Designing a minibinder for a phospholipase A2-like protein

The target is a phospholipase A2-like protein from Rhopilema esculentum.

Target sequence: MMIYTLPFQEQVDMALAKPFQSEYIEVKARTSVESKKRKNSLYIYPGTLWCGIEDIADNEDALGRLDDVDSCCRNHDHCDRSVSAHTTKFGYTNEMSTTVSDCECDTTFYNCLKAVTRNENDAKVVGRIYFNFKKMPCLQFSADGTVPTLEHSPKF

Starting binder sequence: MTERERERRRRRRRRRKLRKFEELVDLILEILPDLGINDPDLEEFATQYIRRKFFRDDDDDDDDFEDFDDDDLIKLLFQILDFFIKYYKNR

The predicted pose of the binder on its target:
């Protein structure tokens, strides 16, 4: 009954108002650390701390409610070899607007998400966003130390 | 650059942005059932929210068609998901 006191379009407009959404999150997280996390929480898959554009974890050991999915994302975020947007590293210049990671990291991430059982549907969503929607390429390194090459992302 | 060349560039940019919009809508329609959200009103909400963002940007500046990147779309997706998960979890 109470959820229908407003027309559906007005409910949509209230949900889309950024200040309203931000105030709701801010009320639940009123520390200075949690205030910084409020700024970034809308870039993170709900229920995780590591699955998104940035992380909101308090420390390297923290995991969100979806800990199986989130551990996959945390491990991926700690990839040893990655090249930030518009930077040069390993002799490769990343001209994309997002970080490109070692193919070993992306393959491990793919397999980690595929192995999730308890939160299987959330793992599917995260995998489809990264591999199917973003279609992120990865850097294939070789043992001979030559400049890495870009490889296509698999379908998830 | 001629006026015809500018018009062809604008049409190409619009087609790319429309394709990105359609991909995001397709993604939403794939994942909502996986999350157990099978409410037609929520599907319509997600579609209208994305469409309003798309049309509002289109009306403001043609040069901004190509600048709406995948991270902006994923942010929009996460905002929609966060709202609906909290809305249904708290009922």
């Amino acid at each position: 009954m109470m959820i229908y006191t407003l027309p559906f379009q007005e409910q949509v407009d209230m949900a889309l108002a950024k200040p309203f959404q931000s105030e709701y999150i801010e009320v639940k997280a009123r520390t200075s650390v949690e205030s910084k996390k409020r700024k970034n929480s809308l870039y993170i898959y709900p229920g995780t701390l590591w699955c998104g554009i940035e992380d909101i974890a308090d420390n390297e050991d923290a995991l969100g409610r979806l800990d199986d999915v989130d551990s996959c994302c945390r491990n991926h975020d700690h990839c040893d070899r990655s090249v930030s947007a518009h930077t040069t590293k390993f002799g490769y210049t990343n001209e994309m607007s997002t970080t490109v990671s070692d193919c070993e990291c992306d393959t491990t991430f793919y397999n980690c998400l595929k192995a999730v059982t308890r939160n299987e549907n959330d793992a599917k969503v995260v995998g489809r966003i990264y591999f199917n929607f973003k279609k992120m390429p990865c850097l294939q390194f070789s043992a001979d130390g030559t400049v890495p090459t870009l490889e296509h992302s698999p379908k998830f | 650059m001629t006026e015809r060349e500018r018009e062809r560039r604008r049409r190409r940019r619009r087609r790319r942005k429309l394709r990105k919009f359609e991909e995001l809508v397709d993604l939403i329609l794939e994942i909502l059932p996986d999350l157990g959200i099978n409410d037609p009103d929520l599907e319509e909400f997600a579609t209208q929210y994305i469409r309003r963002k798309f049309f509002r940007d289109d009306d403001d500046d043609d040069d901004d068609f190509e600048d709406f990147d995948d991270d902006d779309l994923i942010k929009l997706l996460f905002q929609i998901l966060d709202f609906f998960i909290k809305y249904y979890k708290n009922r």

All structures and outcomes here come from computation, and none from measurement.

1. What does Q79E/R91Q do to the starting binder? The pair is predicted to leave binding about the same, so the start remains the current lead. Binder position 79, in helix 3, trades a faint contact with target Leu42 for one with Pro19, while position 91 loses its marginal touch on target Tyr4. Neither seems to contribute much.

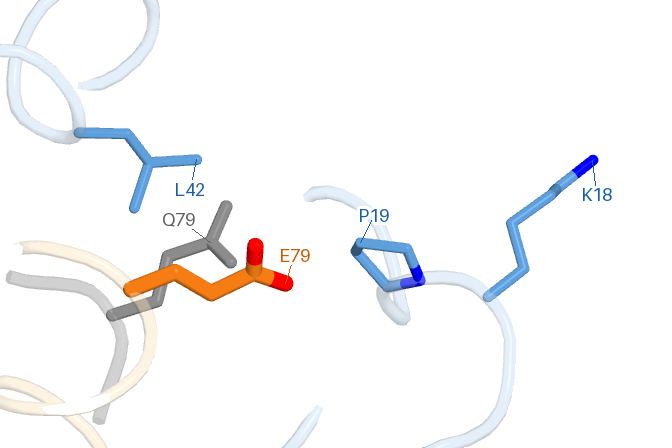
Q79E near target Lys18, Pro19 and Leu42, with the old side chain in gray, the new one in orange and target residues in blue. The close-ups each come from a single predicted structure, whose polar contacts are dashed; the text counts only contacts that most of the models share.

2. How does R51A in helix 2 fare? It is predicted to be tolerated, and the lead stands. Arg51 has no lasting contact, and alanine only grazes target Ala15 and Leu16. The binder repositions, with its Phe55 replacing its Phe45 against target Val12, so gains may offset losses.

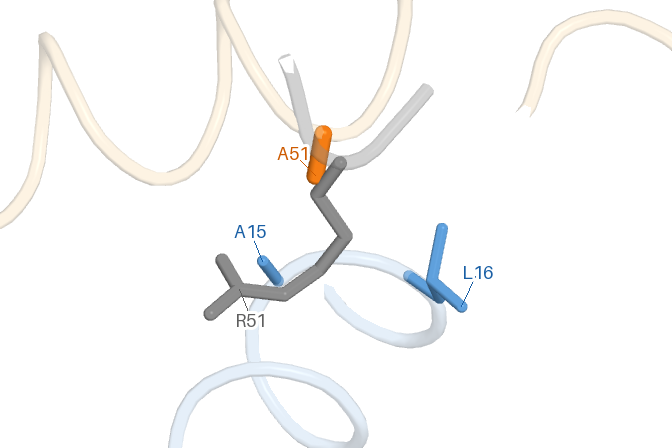
R51A near target Ala15 and Leu16, with the old binder overlaid on the new pose.

3. What about L73M/I74S in helix 3? Predicted binding hardly changes, and neither substitution is kept. Methionine preserves leucine's contact with target Phe133, but serine gives up Ile74's packing against target Ile129, Phe133 and Lys134. Binder Leu77 now reaches Phe133, which may compensate.

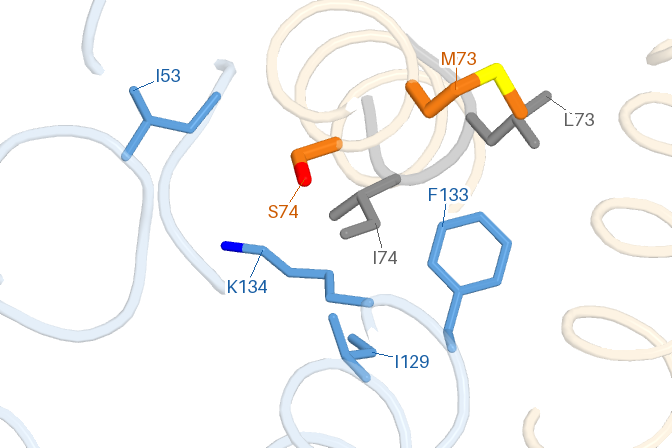
L73M/I74S with target Ile53, Ile129, Phe133 and Lys134.

4. Does D41E in helix 2 matter? It is predicted to make little difference and is left behind. Asp41 rests against target Phe8, whereas the longer glutamate finds no regular partner as the binder resettles. That contact appears dispensable.

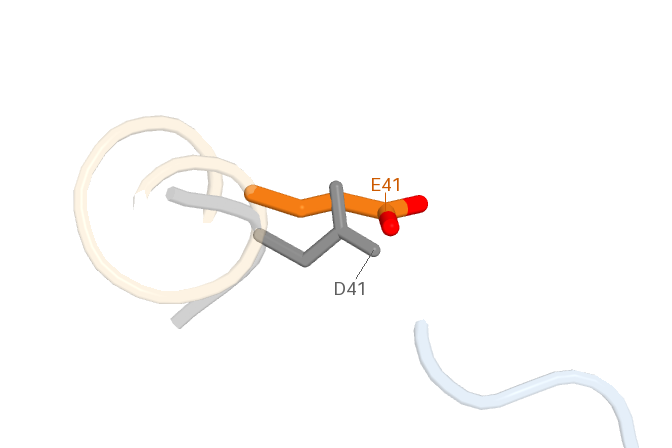
D41E, with the old binder overlaid on the new pose and no target residue near enough to draw.

5. What happens with D82H/F83I in helix 3? The pair is predicted to strengthen binding and becomes the current lead. Asp82 only brushes target Pro46, while histidine lies against Leu42 and Pro46 and hydrogen-bonds to the backbone of Ser41 and Ile44. As the binder reorients, its position 83 exchanges target Ala15 for Leu16 and Phe20. A ring that both packs and hydrogen-bonds plausibly suits this site, though the substitutions share the credit.

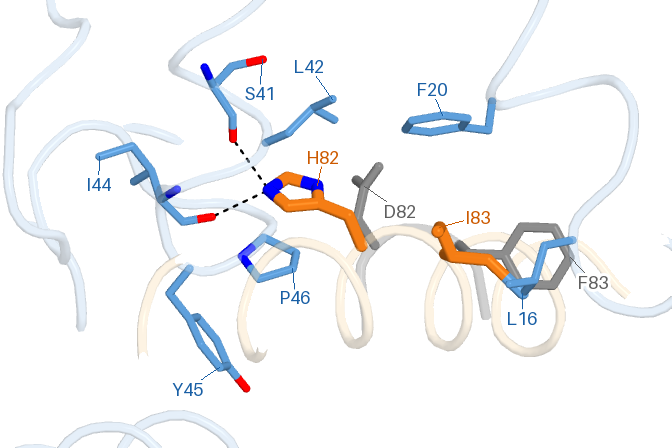
D82H/F83I with target Leu16, Phe20, Ser41, Leu42, Ile44 and Pro46.

6. How does the lead respond to F78D in helix 3? This is predicted to be severely damaging and is discarded. Phe78 nestles against target Tyr43, Ile44, Tyr45 and Ile129, and with aspartate the binder cannot be placed reliably. A short, charged side chain is probably a poor replacement on this largely nonpolar surface.

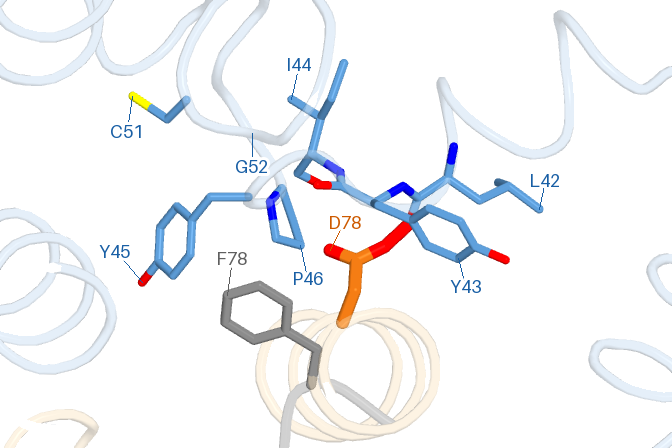
F78D beside target Tyr43, Ile44 and Tyr45.

7. What is the effect of L73F? The substitution is predicted to be neutral, so the lead is unchanged. Phenylalanine meets target Phe133 just as leucine does, although binder Asp71 loses a salt bridge to target Lys134. The site seems to accept varied hydrophobic shapes.

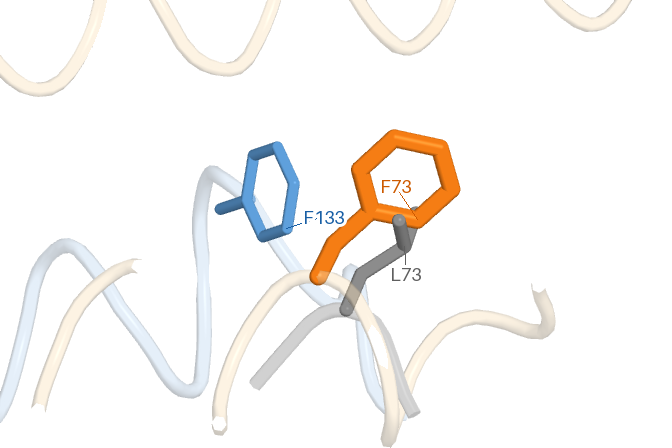
L73F beside target Phe133.

8. How does H82F/K89S in helix 3 turn out? It is predicted to weaken binding sharply and is dropped. Phenylalanine cannot form histidine's hydrogen bonds to the target backbone and only skims Pro46. Serine removes Lys89's positive charge from near target Arg65, which should be harmless. Losing His82 is thus the likelier cause, though it is not tested alone.

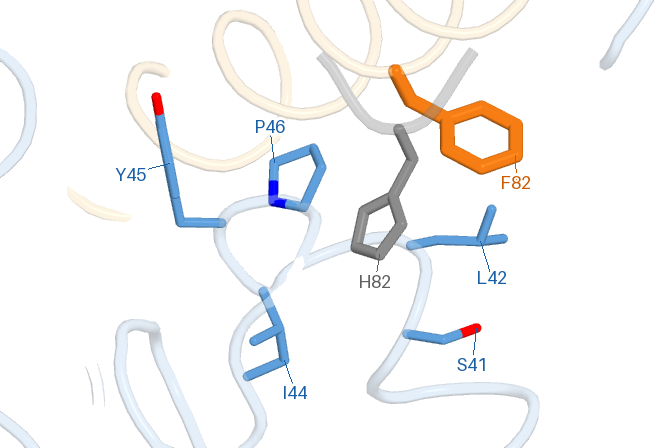
H82F with target Ser41, Leu42, Ile44 and Pro46.

9. What follows from F45H/K75E? Both together are predicted to be tolerated, without displacing the lead. In helix 2, position 45 swaps light contacts with target Phe8 and Val12 for one with Gln9. In helix 3, Glu75 lies against target Tyr43 and Ile53 as lysine did, suggesting that the side chain's carbon stem matters more than its charge.

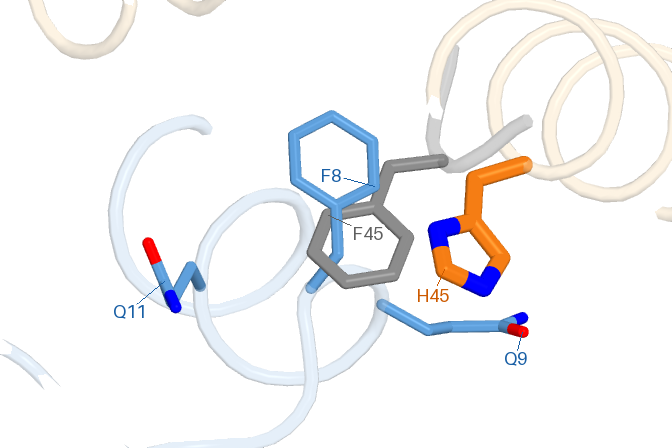
F45H near target Phe8, Gln9 and Gln11.

10. And L24W/I31L in helix 1? The pair is predicted to weaken binding and is set aside. Tryptophan loses Leu24's slight contact with target Phe133, while Leu31 keeps Val125 and adds Arg128 and Ile129. The binder moves, and its Ile83 leaves target Leu16. Altered side-chain shapes may disturb the fit, but the contacts do not single out either substitution.

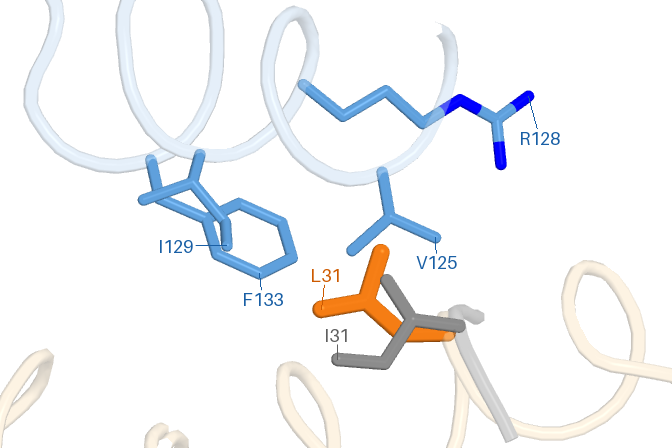
I31L with target Val125, Arg128, Ile129 and Phe133.

11. What does I83Y bring? Binding is predicted to stay level, and isoleucine is retained. Tyrosine sits against target Ala15 instead of Leu16 and Phe20, while binder Lys53 picks up Phe20. This position apparently has room for either a branched or an aromatic side chain.

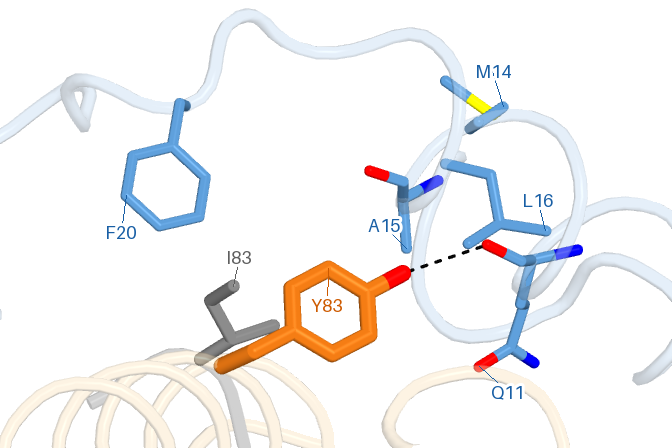
I83Y with target Ala15, Leu16 and Phe20.

12. What comes of E30S/L81E? The prediction is a steep loss of binding, with no dependable placement of the binder, so the pair is rejected. In the lead, Glu30 of helix 1 forms a salt bridge with target Arg128, and Leu81 of helix 3 covers target Tyr45 and Pro46. Removing that charge pairing, putting a charge on a nonpolar patch, or both could be responsible.

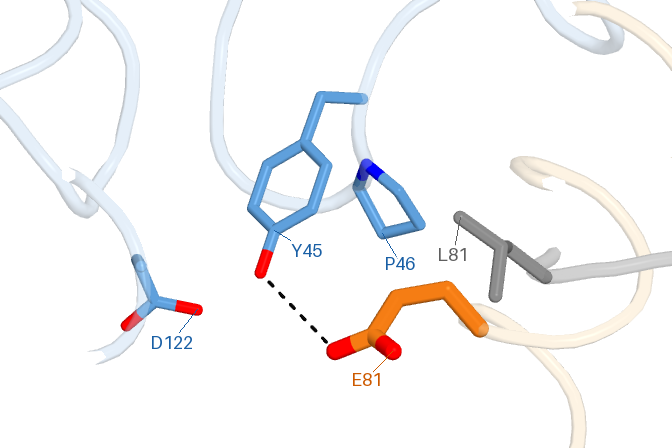
L81E near target Tyr45, Pro46 and Asp122.

13. Does Q48V/K89D change anything? Predicted binding is essentially unaffected, and the lead stays. Position 48 in helix 2 engages the target with neither side chain. Aspartate removes Lys89's possible repulsion with target Arg65 but forms no lasting contact. Lys89 seems expendable, which supports the suspicion about His82 in round 8.

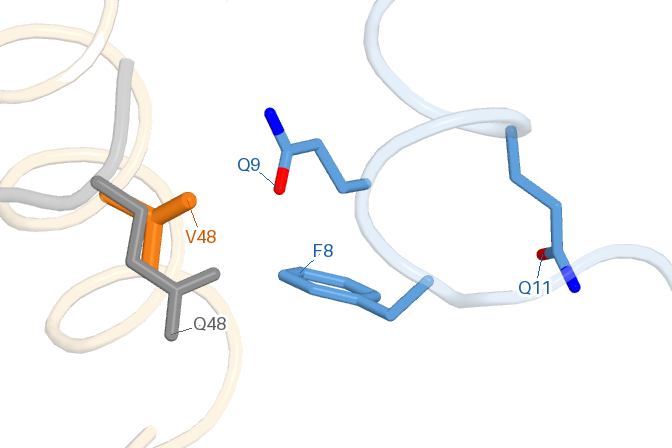
Q48V near target Phe8, Gln9 and Gln11.

14. How does L27F in helix 1 perform? It is predicted to be advantageous and becomes the current lead. Leucine reaches only target Phe133, whereas phenylalanine also spans Arg128 and Ile129, likely covering that helix more fully. The binder adjusts, bringing its Leu77 to target Phe133 and its Ile85 to target Tyr45, while its Asp71 loses contacts.

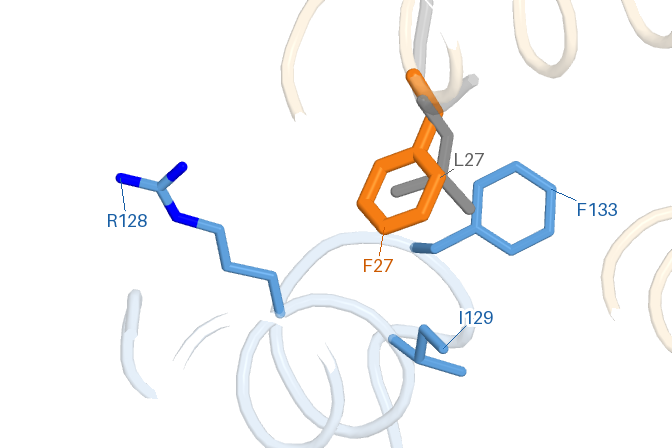
L27F with target Arg128, Ile129 and Phe133.

15. What does R14Q in helix 1 do? It is predicted to have no appreciable effect and is not adopted in this round. Neither arginine nor glutamine makes sustained contact with the target, consistent with a position outside the interface.

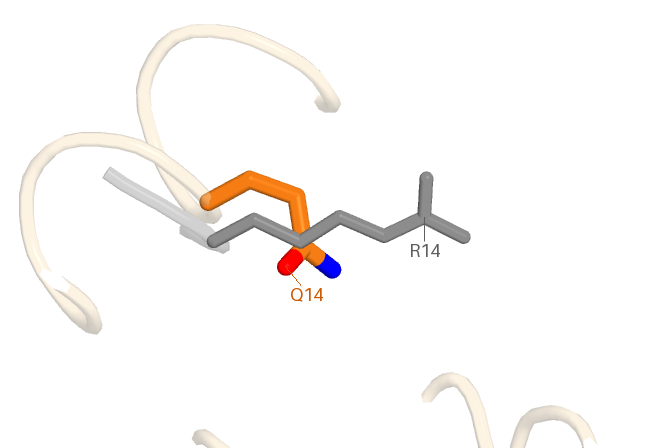
R14Q, with no target residue near enough to draw.

16. What about R14Q/Y88M? This combination is predicted to strengthen binding and takes over as the current lead. Since R14Q alone is neutral, the gain points to Y88M in helix 3, alone or in concert with it. The contacts offer no explanation: neither position engages the target before or after, and binder Asp34 even loses a backbone hydrogen bond with target Asn121.

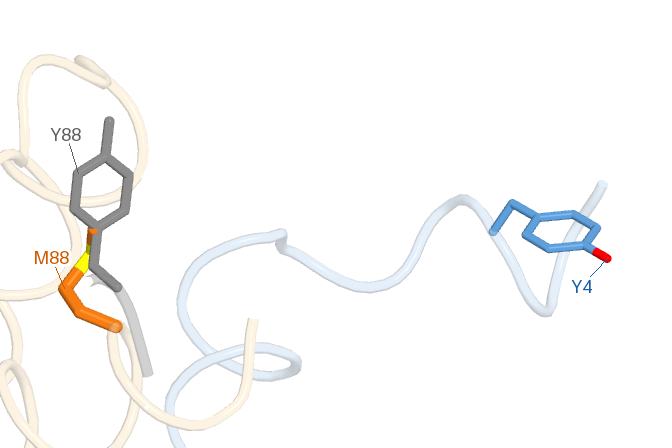
Y88M near target Tyr4.

17. How does L35A in helix 1 fare? It is predicted to weaken binding greatly, and leucine stays. Leu35 only lightly touches target Tyr45 and Val125. Alanine no longer reaches Tyr45, and binder Ile31 loses its hold on Val125. Leucine may therefore brace its neighbours more than its own contacts suggest.

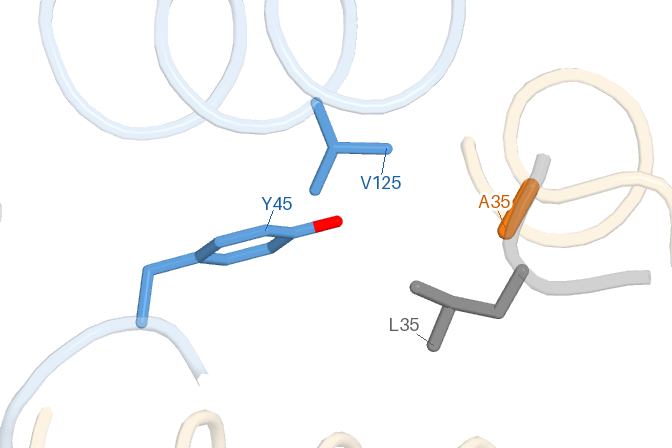
L35A with target Tyr45 and Val125.

18. What results from L73A/F78E? The pair is predicted to be highly damaging, leaving no trustworthy model of the complex, and is not kept. It shortens the side chain that meets target Phe133 and replaces the ring against target Tyr43, Ile44 and Tyr45 with an acid. Round 6 suggests that F78E could suffice, but L73A may contribute.

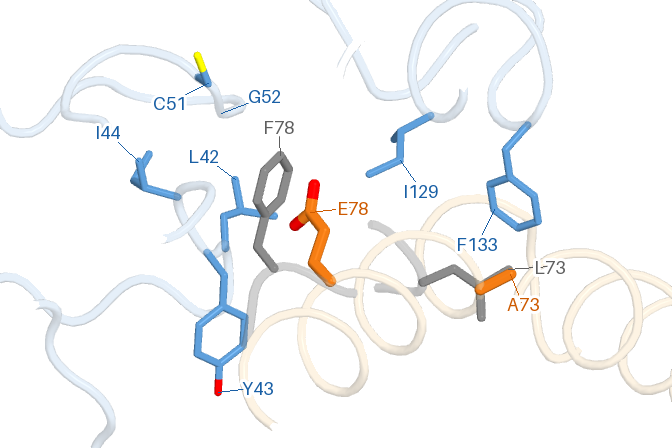
L73A/F78E with target Tyr43, Ile44, Ile129 and Phe133.

The best design is the lead from round 16, carrying R14Q/L27F/D82H/F83I/Y88M. It is predicted to bind far more strongly than the start, with a confidently modelled interface.

Final binder sequence: MTERERERRRRRRQRRKLRKFEELVDFILEILPDLGINDPDLEEFATQYIRRKFFRDDDDDDDDFEDFDDDDLIKLLFQILHIFIKYMKNR

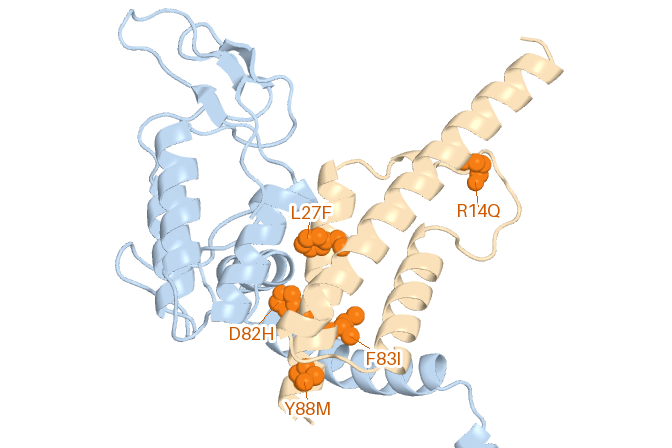
The final complex, with the target in pale blue, the binder in pale orange and side chains that differ from the start as orange spheres.

What does this target want from a binder? The predictions favor hydrophobic coverage of two regions. Against the target's Tyr43 to Pro46 loop, they favor the aromatic ring of binder Phe78 and a nonpolar Leu81, with His82 adding hydrogen bonds to the nearby target backbone. Against the target helix bearing Val125, Ile129 and Phe133, they favor phenylalanine at binder position 27, accompanied by Ile31 and Leu77, with a full-sized Leu35 in support. At the rim, binder Asp34 pairs with target Lys124 and Arg128.

The predictions are more permissive elsewhere on the binder. Position 73 accepts leucine, methionine or phenylalanine, position 83 takes isoleucine or tyrosine, and the changes tried at 41, 45 and 75 are tolerated. Methionine at 88 is favored alongside Gln14, for no evident reason.

The clearest things to avoid, by these predictions, are an acid at binder position 78 and shrinking Leu35 to alanine. Paired substitutions also caution against removing His82's hydrogen bonding, charging position 81 while giving up Glu30, and combining Trp24 with Leu31.